# Design review: a minibinder against a Pseudidiomarina protein

The target is a transporter substrate-binding domain-containing protein from Pseudidiomarina.

Target sequence: MCISQRTLKRWANNPTPDKRPPATIPNPDSFISSKPINITKAYIFSLTTYQSIQEFEGKRLAIRRGLSIGNIRKKFNAQYINIDSDTALIKFLHKNRTDGIIAYIADINSAYKALELPLDYYNQENPIHASLDAFVCHKTEINDKKMKEINKKIKELSSSGKLSSLLKSVK

Starting binder: MSRYERGEYDKEEVVREALESKFEDKRELGRLILELVEKGIFTEDEAAFQAALVLEGDAEERIFQKRYFYLLLYGEFP

Predicted complex (target, then binder):
């Protein structure tokens, strides 16, 4: 059973409502990962434009509870506010209850579309975090074999240049 | 209660629900799941999991699923 690494991490850090399949219960030692297929970037989204993430030092930043963004909380001084969903993050920002929200652009795009709102401002050249994304599967003998074939196909796509657009065009 | 304690999906019903969804992206993924089962790439359990994810996952996960299914079926991304 295979999903995106981003979704596995989100489920691992924030228990979901009762409609998830049983196979989604996270245990990092029970999963195997493919070679990366794209880069996903987290940004600060704000109601106003900005040139550098340093403009948010000491300010309020809302973040989805359990979001994995490396060590940014330790190295970036801000008042972090945990929020339980992406749509709630956007509403919190639009109520002026935070100076910015931190999200992966791939995740928050879906929430903006669901709210029928245009994407708020972010600085494409200044992500707060970047992460590789990949296929992740439960570690089983069947999935070990599938993962070898998956990785072979990913290597072929990389060698032919077909992955480069996905690695460059994530916004 | 945890998802384990509430029992499992009806495997055939979940796949049928994806195929009969009013949303075209979900129907497309349902058809790809059937092709993966027909070719012996997916078991019934794998098909049911992916169909449940089609129904319950967000739109970005469905884009990722389409890439996964295309990779397995055709060796390419859409």
């Amino acid at each position: 059973m295979c999903i995106s690494q981003r979704t596995l991490k989100r489920w691992a850090n924030n228990p979901t409502p009762d409609k998830r399949p049983p196979a989604t219960i996270p245990n990092p030692d029970s999963f195997i990962s493919s070679k990366p297929i794209n880069i996903t970037k987290a940004y600060i989204f704000s109601l106003t434009t900005y040139q550098s993430i340093q403009e948010f030092e000491g300010k309020r930043l809302a973040i989805r509870r359990g979001l994995s963004i490396g060590n940014i909380r330790k190295k970036f001084n801000a008042q972090y506010i945990n929020i339980d969903s992406d749509t709630a993050l956007i509403k919190f920002l639009h109520k002026n209850r935070t100076d910015g929200i931190i999200a992966y652009i791939a995740d928050i795009n879906s929430a903006y579309k669901a709210l029928e709102l245009p994407l708020d401002y972010y600085n494409q050249e200044n992500p707060i975090h970047a992460s590789l994304d990949a296929f992740v599967c439960h570690k089983t003998e069947i999935n070990d074999k599938k993962m070898k074939e998956i990785n072979k196909k990913i290597k072929e796509l990389s060698s032919s240049g077909k992955l480069s657009s996905l690695l460059k065009s994530v916004k | 209660m945890s998802r384990y304690e509430r029992g499992e999906y009806d495997k055939e019903e979940v796949v049928r629900e994806a195929l009969e969804s009013k949303f075209e992206d979900k129907r497309e993924l349902g058809r790809l799941i059937l092709e993966l089962v027909e070719k012996g790439i997916f078991t019934e359990d794998e098909a049911a999991f992916q169909a449940a994810l089609v129904l319950e996952g967000d739109a970005e996960e469905r884009i990722f699923q389409k890439r996964y299914f295309y990779l397995l079926l055709y060796g390419e991304f859409p």

All structures and outcomes here are computed predictions, not measurements.

## 1. Glu61 to Asp, Leu71 to Ser

In binder helix 4, Glu61 hydrogen-bonds to target Ser4 and Thr7, while Leu71 rests against target Phe135 and Lys153. These mutations are expected to leave binding about unchanged, so the starting design remains the current lead.

The binder shifts, and Asp61 forms salt bridges with target Arg6 and Arg10. These may offset lost packing, as Ser71 only grazes target Ile150.

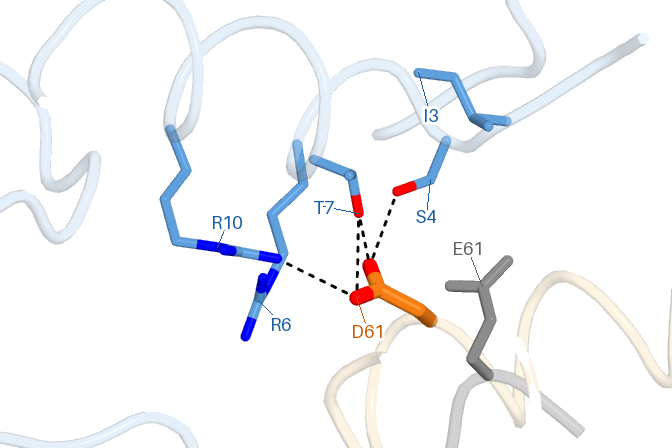
Glu61 to Asp near target Arg6, Thr7 and Arg10, with the old side chain gray, the new one orange and target residues blue. The close-ups each come from a single predicted structure, whose polar contacts are dashed; a bond that most other predictions lack is treated as absent in the text.

## 2. Glu46 to Leu, Leu71 to Phe

Glu46, in helix 3, contacts target Met1 and pairs with target Lys146; Leu71 meets target Phe135 and Lys153. The predicted effect on affinity is detrimental, and the variant is dropped. No reliable pose emerges, perhaps because a salt bridge is removed or the ring crowds the interface.

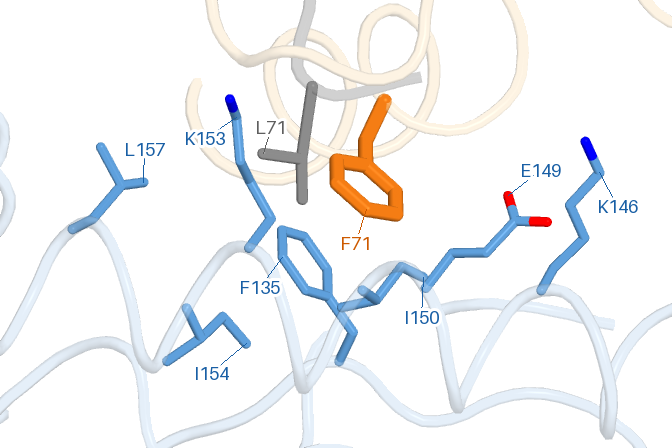
Leu71 to Phe near target Phe135, Ile150 and Lys153.

## 3. Tyr9 to Phe, Asp45 to Glu

Neither loop residue Tyr9 nor helix 3 residue Asp45 touches the target consistently. Upon mutation, the complex is predicted to form about as readily, and the current lead stays. Both replacements also lack steady contacts, which probably explains the indifference.

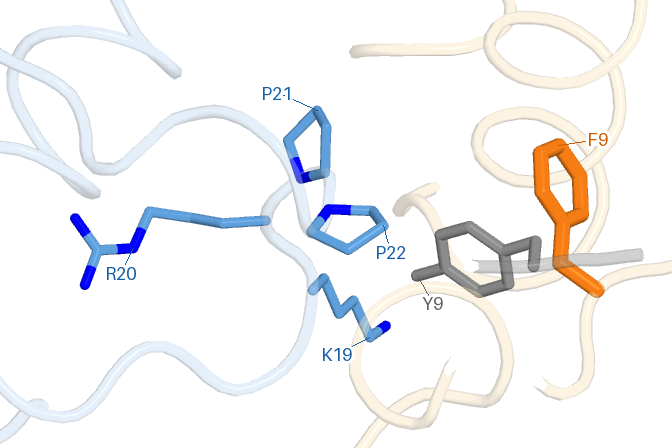
Tyr9 to Phe with target Lys19 through Pro22.

## 4. Glu60 to Ile, Tyr68 to Ala

Along helix 4, Glu60 touches target Ala106, and Tyr68 covers target Cys2 and Phe135. The computed verdict is a loss, and neither mutation is kept. The binder's placement becomes uncertain; removing either the carboxylate or the aromatic surface could be responsible.

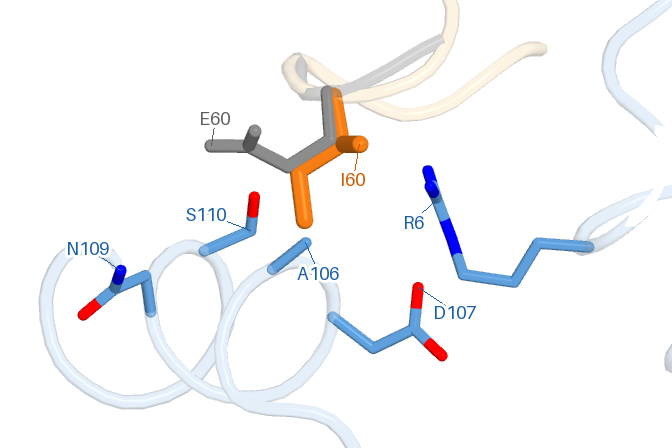
Glu60 to Ile, overlaid on the earlier pose, near target Ala106 and Asp107.

## 5. Glu56 to Asp, Ala59 to Ser

Glu56 in helix 3 has no steady partner, and Ala59 in helix 4 brushes target Ser110. Predicted binding deteriorates versus the current lead, which stays. There is no dependable pose, and the old contacts explain little, though both replacements generally favor helices less.

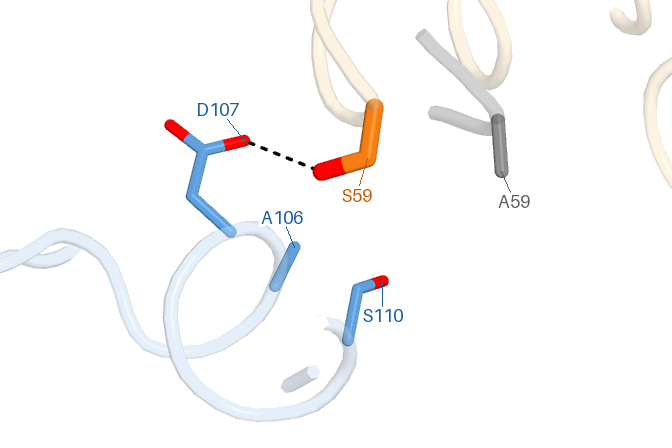
Ala59 to Ser near target Ala106, Asp107 and Ser110.

## 6. Asp58 to Arg, Phe64 to Val

Loop residue Asp58 pairs with target Arg10. Phe64, in helix 4, spans target Ile3, Ser4, Ile37 and Asp133 through Phe135. The variant is modelled as affinity-enhancing and becomes the current lead.

Val64 retains much of that patch, and the binder shifts, bringing Ala59 against target Ala106 and Asp107. Arg58 contacts target Arg10 and Arg64 despite their like charge. The smaller valine may let the helix settle better, but neither mutation is tested alone.

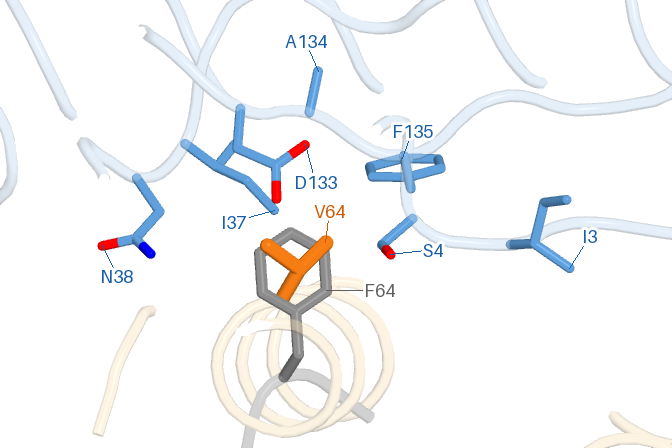
Phe64 to Val near target Ser4, Ile37 and Phe135.

## 7. Phe49 to Leu, Ile63 to Val

Phe49 in helix 3 lies against target Met1 and Ile3; Ile63 in helix 4 skims target Asn38 and Ala106. The pair is expected to weaken the complex and is discarded. Leu49 reaches only target Met1, suggesting that the ring's reach matters.

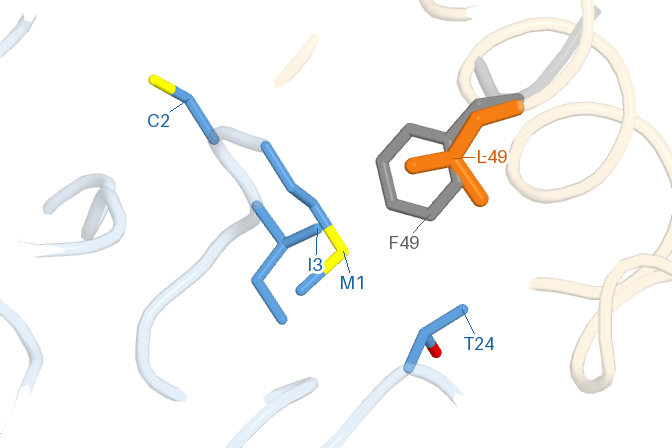
Phe49 to Leu near target Met1 and Ile3.

## 8. Phe49 to Tyr, Ile63 to Lys

Again Phe49 starts on target Met1 and Ile3, with Ile63 making only glancing contact. The modelled effect on affinity is detrimental, so the current lead stands. Tyr49 keeps both partners and Lys63 grazes target Ala106, leaving the loss unexplained by contacts.

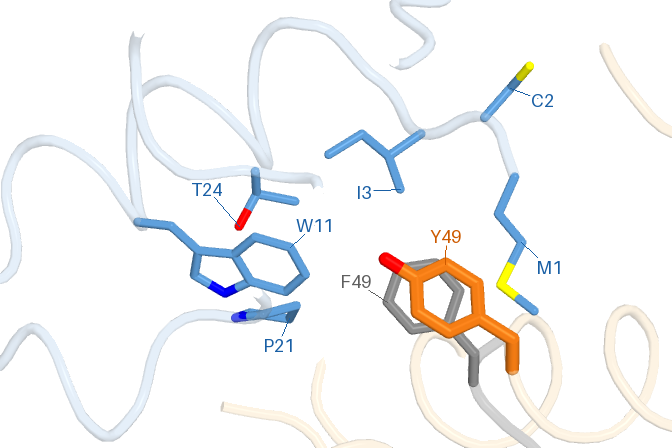
Phe49 to Tyr near target Met1, Ile3 and Trp11.

## 9. Glu5 to Ile, Arg58 to Glu

Loop residue Glu5 has no steady partner; Arg58 touches target Arg10, Arg64 and Asp107. With these mutations, the complex is predicted to form about as readily, and neither is retained.

Ile5 stays unengaged. Glu58 gains salt bridges with target Arg6 and Arg64, possibly offset by repulsion from target Asp107.

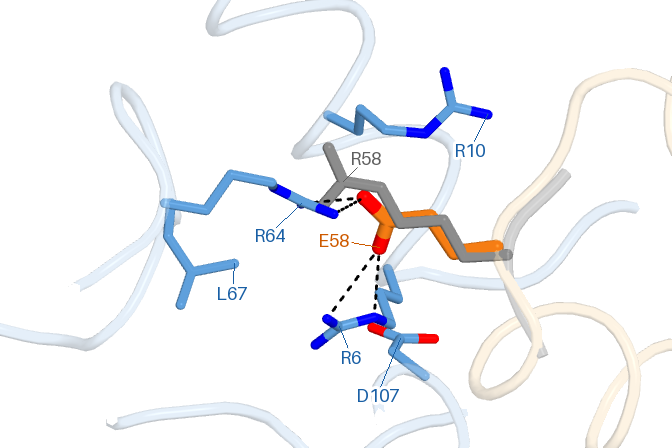
Arg58 to Glu near target Arg6, Arg64 and Asp107.

## 10. Leu71 to Ala, Glu76 to Arg

Leu71 now rests on target Ile154, while loop residue Glu76 skims target Leu157 and Lys162. The computed verdict is a large loss, and the variant is dropped.

No credible pose results. Because serine is tolerated at position 71 in variant 1, repulsion between Arg76 and target Lys162 is plausible, although Leu71 may matter more in the shifted pose.

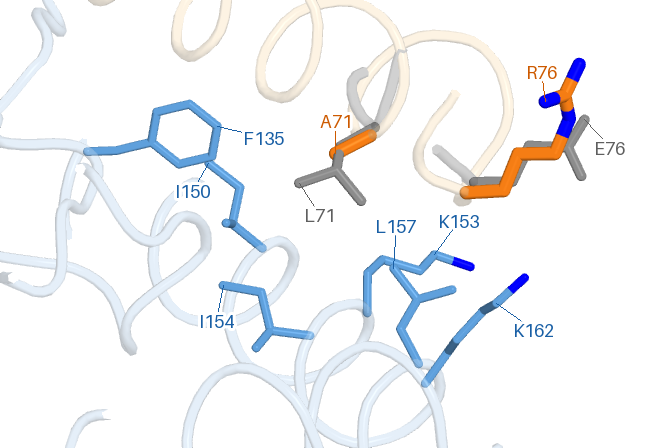
Leu71 to Ala and Glu76 to Arg near target Ile154, Leu157 and Lys162.

## 11. Glu61 to Asp, Tyr68 to Ile

Glu61 engages target Thr7 and Arg10, and Tyr68 contacts target Cys2 and Phe135. Predicted binding improves, making this variant the current lead.

Asp61 hydrogen-bonds to target Ser4 and Thr7, while Ile68 nestles among target Ile37, Phe135 and Ile150. Binder Glu46 also gains hydrogen bonds to the target's N-terminal backbone. Branched, nonpolar isoleucine probably suits its hydrophobic surroundings, though its contribution is not isolated.

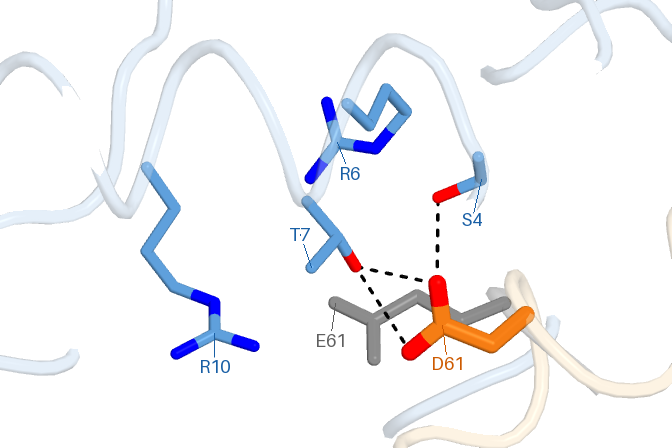
Glu61 to Asp near target Ser4 and Thr7.

## 12. Glu60 to Asp, Pro78 to Ser

Glu60 now hydrogen-bonds to target Asn38 and fits against target Thr40, Ala106 and Asp107. Terminal Pro78 brushes target Leu166. The variant is modelled as strongly affinity-reducing and is set aside. Its pose is unresolved, but aspartate may be too short to reach glutamate's partners.

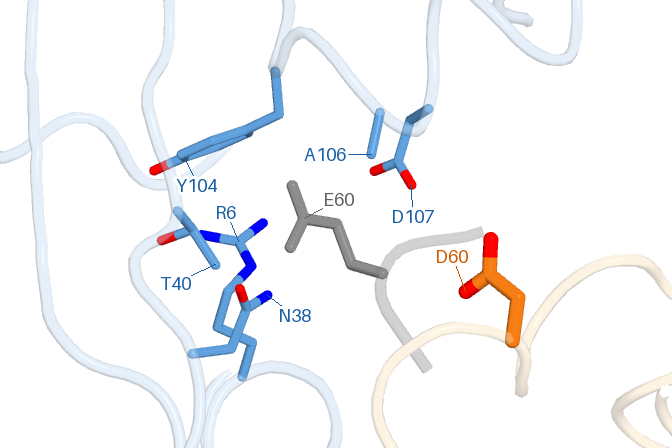
Glu60 to Asp, overlaid on the earlier pose, near target Asn38, Thr40 and Ala106.

## 13. Met1 to Asn, Arg67 to Ile

The binder's Met1 has no steady contact; Arg67 in helix 4 hydrogen-bonds to target Asn38 and the backbone of target Ile37. The mutations are expected to weaken the complex greatly and are not kept.

Ile67 touches target Ile37 and Leu166, but its side chain cannot hydrogen-bond. That is the likelier cause, since binder Asn1 remains unengaged.

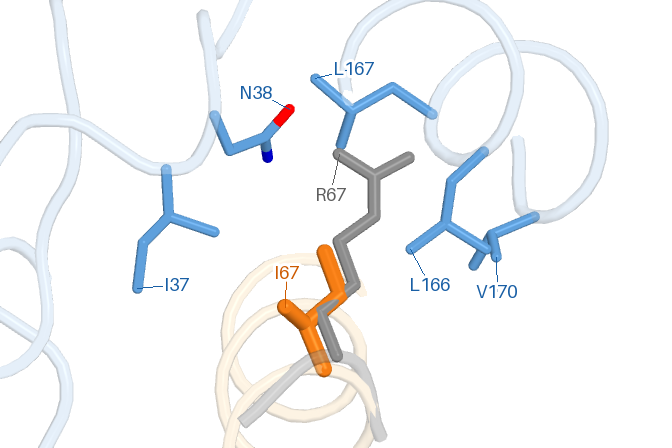
Arg67 to Ile near target Ile37, Asn38 and Leu166.

## 14. Leu53 to Ser, Glu60 to Pro

Leu53 in helix 3 grazes target Cys2 and Ile3. Glu60 hydrogen-bonds to target Asn38 and, through its backbone, to target Asp107. The predicted effect on affinity is severely detrimental, and the current lead stays. No reliable pose is found, possibly because proline lacks both the carboxylate and a backbone amide hydrogen.

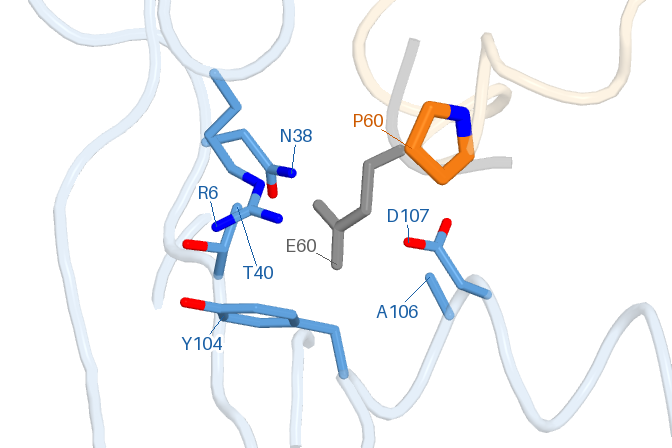
Glu60 to Pro, overlaid on the earlier pose, near target Asn38 and Asp107.

## 15. Leu53 to Trp, Leu71 to Phe

Leu53 lightly contacts target Cys2 and Ile3, while Leu71 sits against target Lys153, Ile154 and Leu157. Upon mutation, the complex is predicted to form far less readily, and the variant is dropped. Placement is uncertain, as with Phe71 in variant 2, hinting at crowding, though tryptophan could also contribute.

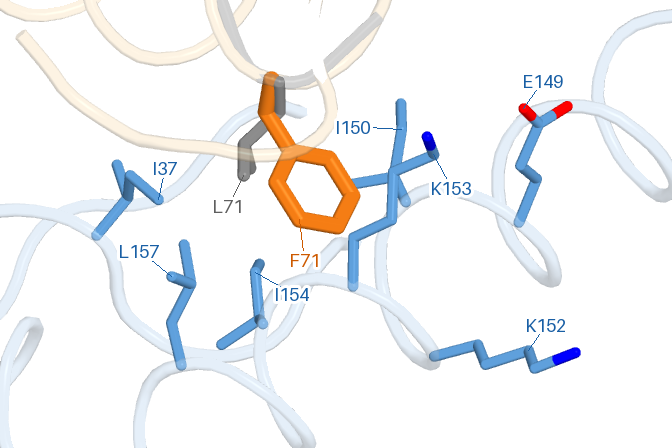
Leu71 to Phe, overlaid on the earlier pose, near target Lys153, Ile154 and Leu157.

## 16. Phe42 to Trp, Arg58 to Asp

Loop residue Phe42 just reaches target Lys146, and Arg58 lies near target Arg6, Arg10 and Arg64. The computed verdict is a gain, and this becomes the current lead.

Trp42 lies against target Phe135 and Lys146. Asp58 forms salt bridges with those arginines, despite nearby target Asp86 and Asp107. Either mutation may help, but the neutral result with Glu58 in variant 9 suggests that negative charge alone is insufficient.

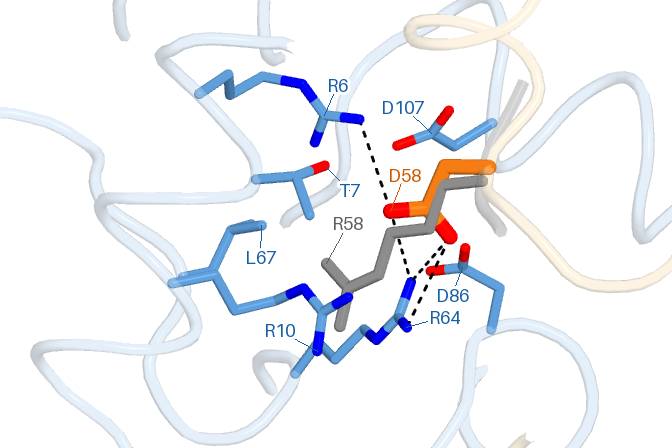
Arg58 to Asp near target Arg6, Arg10 and Arg64.

## 17. Glu60 to Arg, Phe77 to Met

Glu60 hydrogen-bonds to target Asn38 and the backbone of target Ala106. Loop residue Phe77 contacts target Ile37, Leu157, Leu163 and Leu166. Predicted binding deteriorates sharply versus the current lead, which stays.

Arg60 pairs with target Asp107 but loses those hydrogen bonds and approaches target Arg6 and Arg64. Met77 no longer reaches target Leu163. Repulsion and lost contacts plausibly outweigh the new salt bridge.

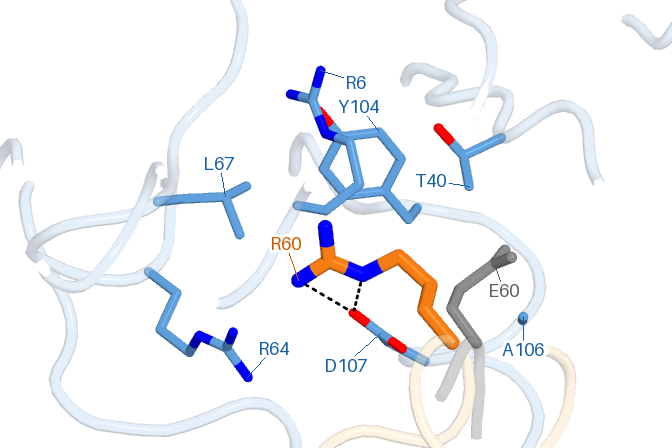
Glu60 to Arg near target Arg6, Arg64 and Asp107.

## 18. Arg6 to Ser, Glu46 to Tyr

The binder's Arg6, in a loop, leans on target Pro21, and Glu46 hydrogen-bonds to the backbone of target Met1. The variant is modelled as strongly affinity-reducing and is discarded. As in variant 2, replacing Glu46 coincides with an unresolved pose, so its carboxylate may matter.

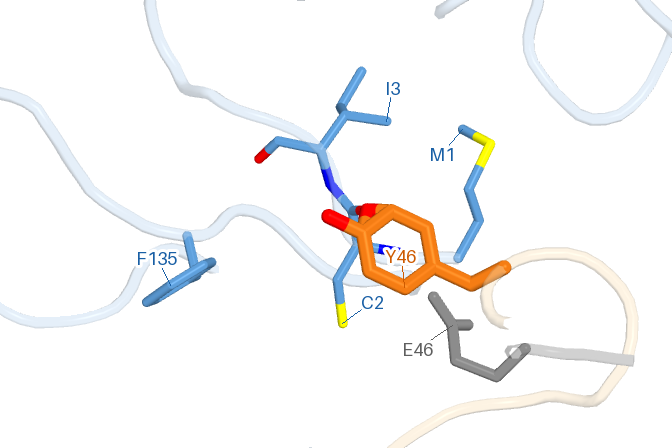
Glu46 to Tyr near target Met1 and Cys2.

## What this target wants

The best design is variant 16, with far better predicted binding than the start. It carries Phe42 to Trp, Glu61 to Asp, Phe64 to Val and Tyr68 to Ile, with position 58 back at aspartate.

Final binder: MSRYERGEYDKEEVVREALESKFEDKRELGRLILELVEKGIWTEDEAAFQAALVLEGDAEDRIVQKRIFYLLLYGEFP

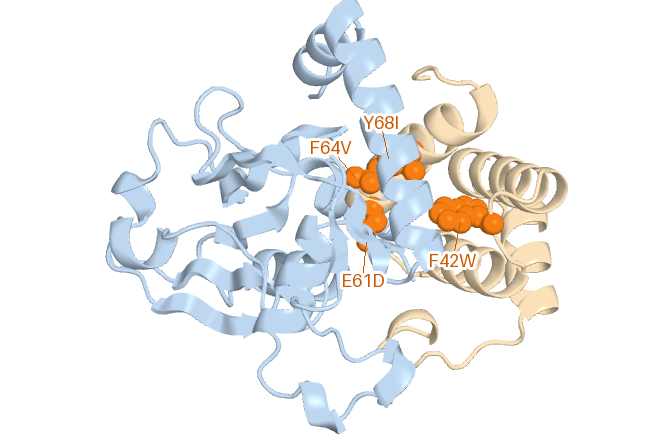
The final complex, with the target pale blue, the binder pale orange and side chains that differ from the start as orange spheres.

The predictions favor aliphatic side chains at binder positions 64, 68 and 71, facing the hydrophobic surface around target Ile37, Phe135 and Ile150. Aromatics surround them: Trp42 on target Phe135 and Lys146, Phe49 on target Met1 and Ile3, and Phe77 among the target's C-terminal leucines.

They also favor precisely placed polar groups: Asp58 beside the target's arginine cluster, Glu60 and Arg67 at target Asn38, Asp61 at target Ser4 and Thr7, and Glu46 at the target's N-terminus. Position 58 tolerates either charge, whereas every variant replacing Glu60 lowers predicted binding.

Because mutations come in pairs, individual preferences remain inferences. Within that limit, the predictions argue against replacing binder Glu46, Phe49, Glu60 or Arg67, putting a ring at 71, shrinking 68 to alanine, or combining Ala71 with Arg76.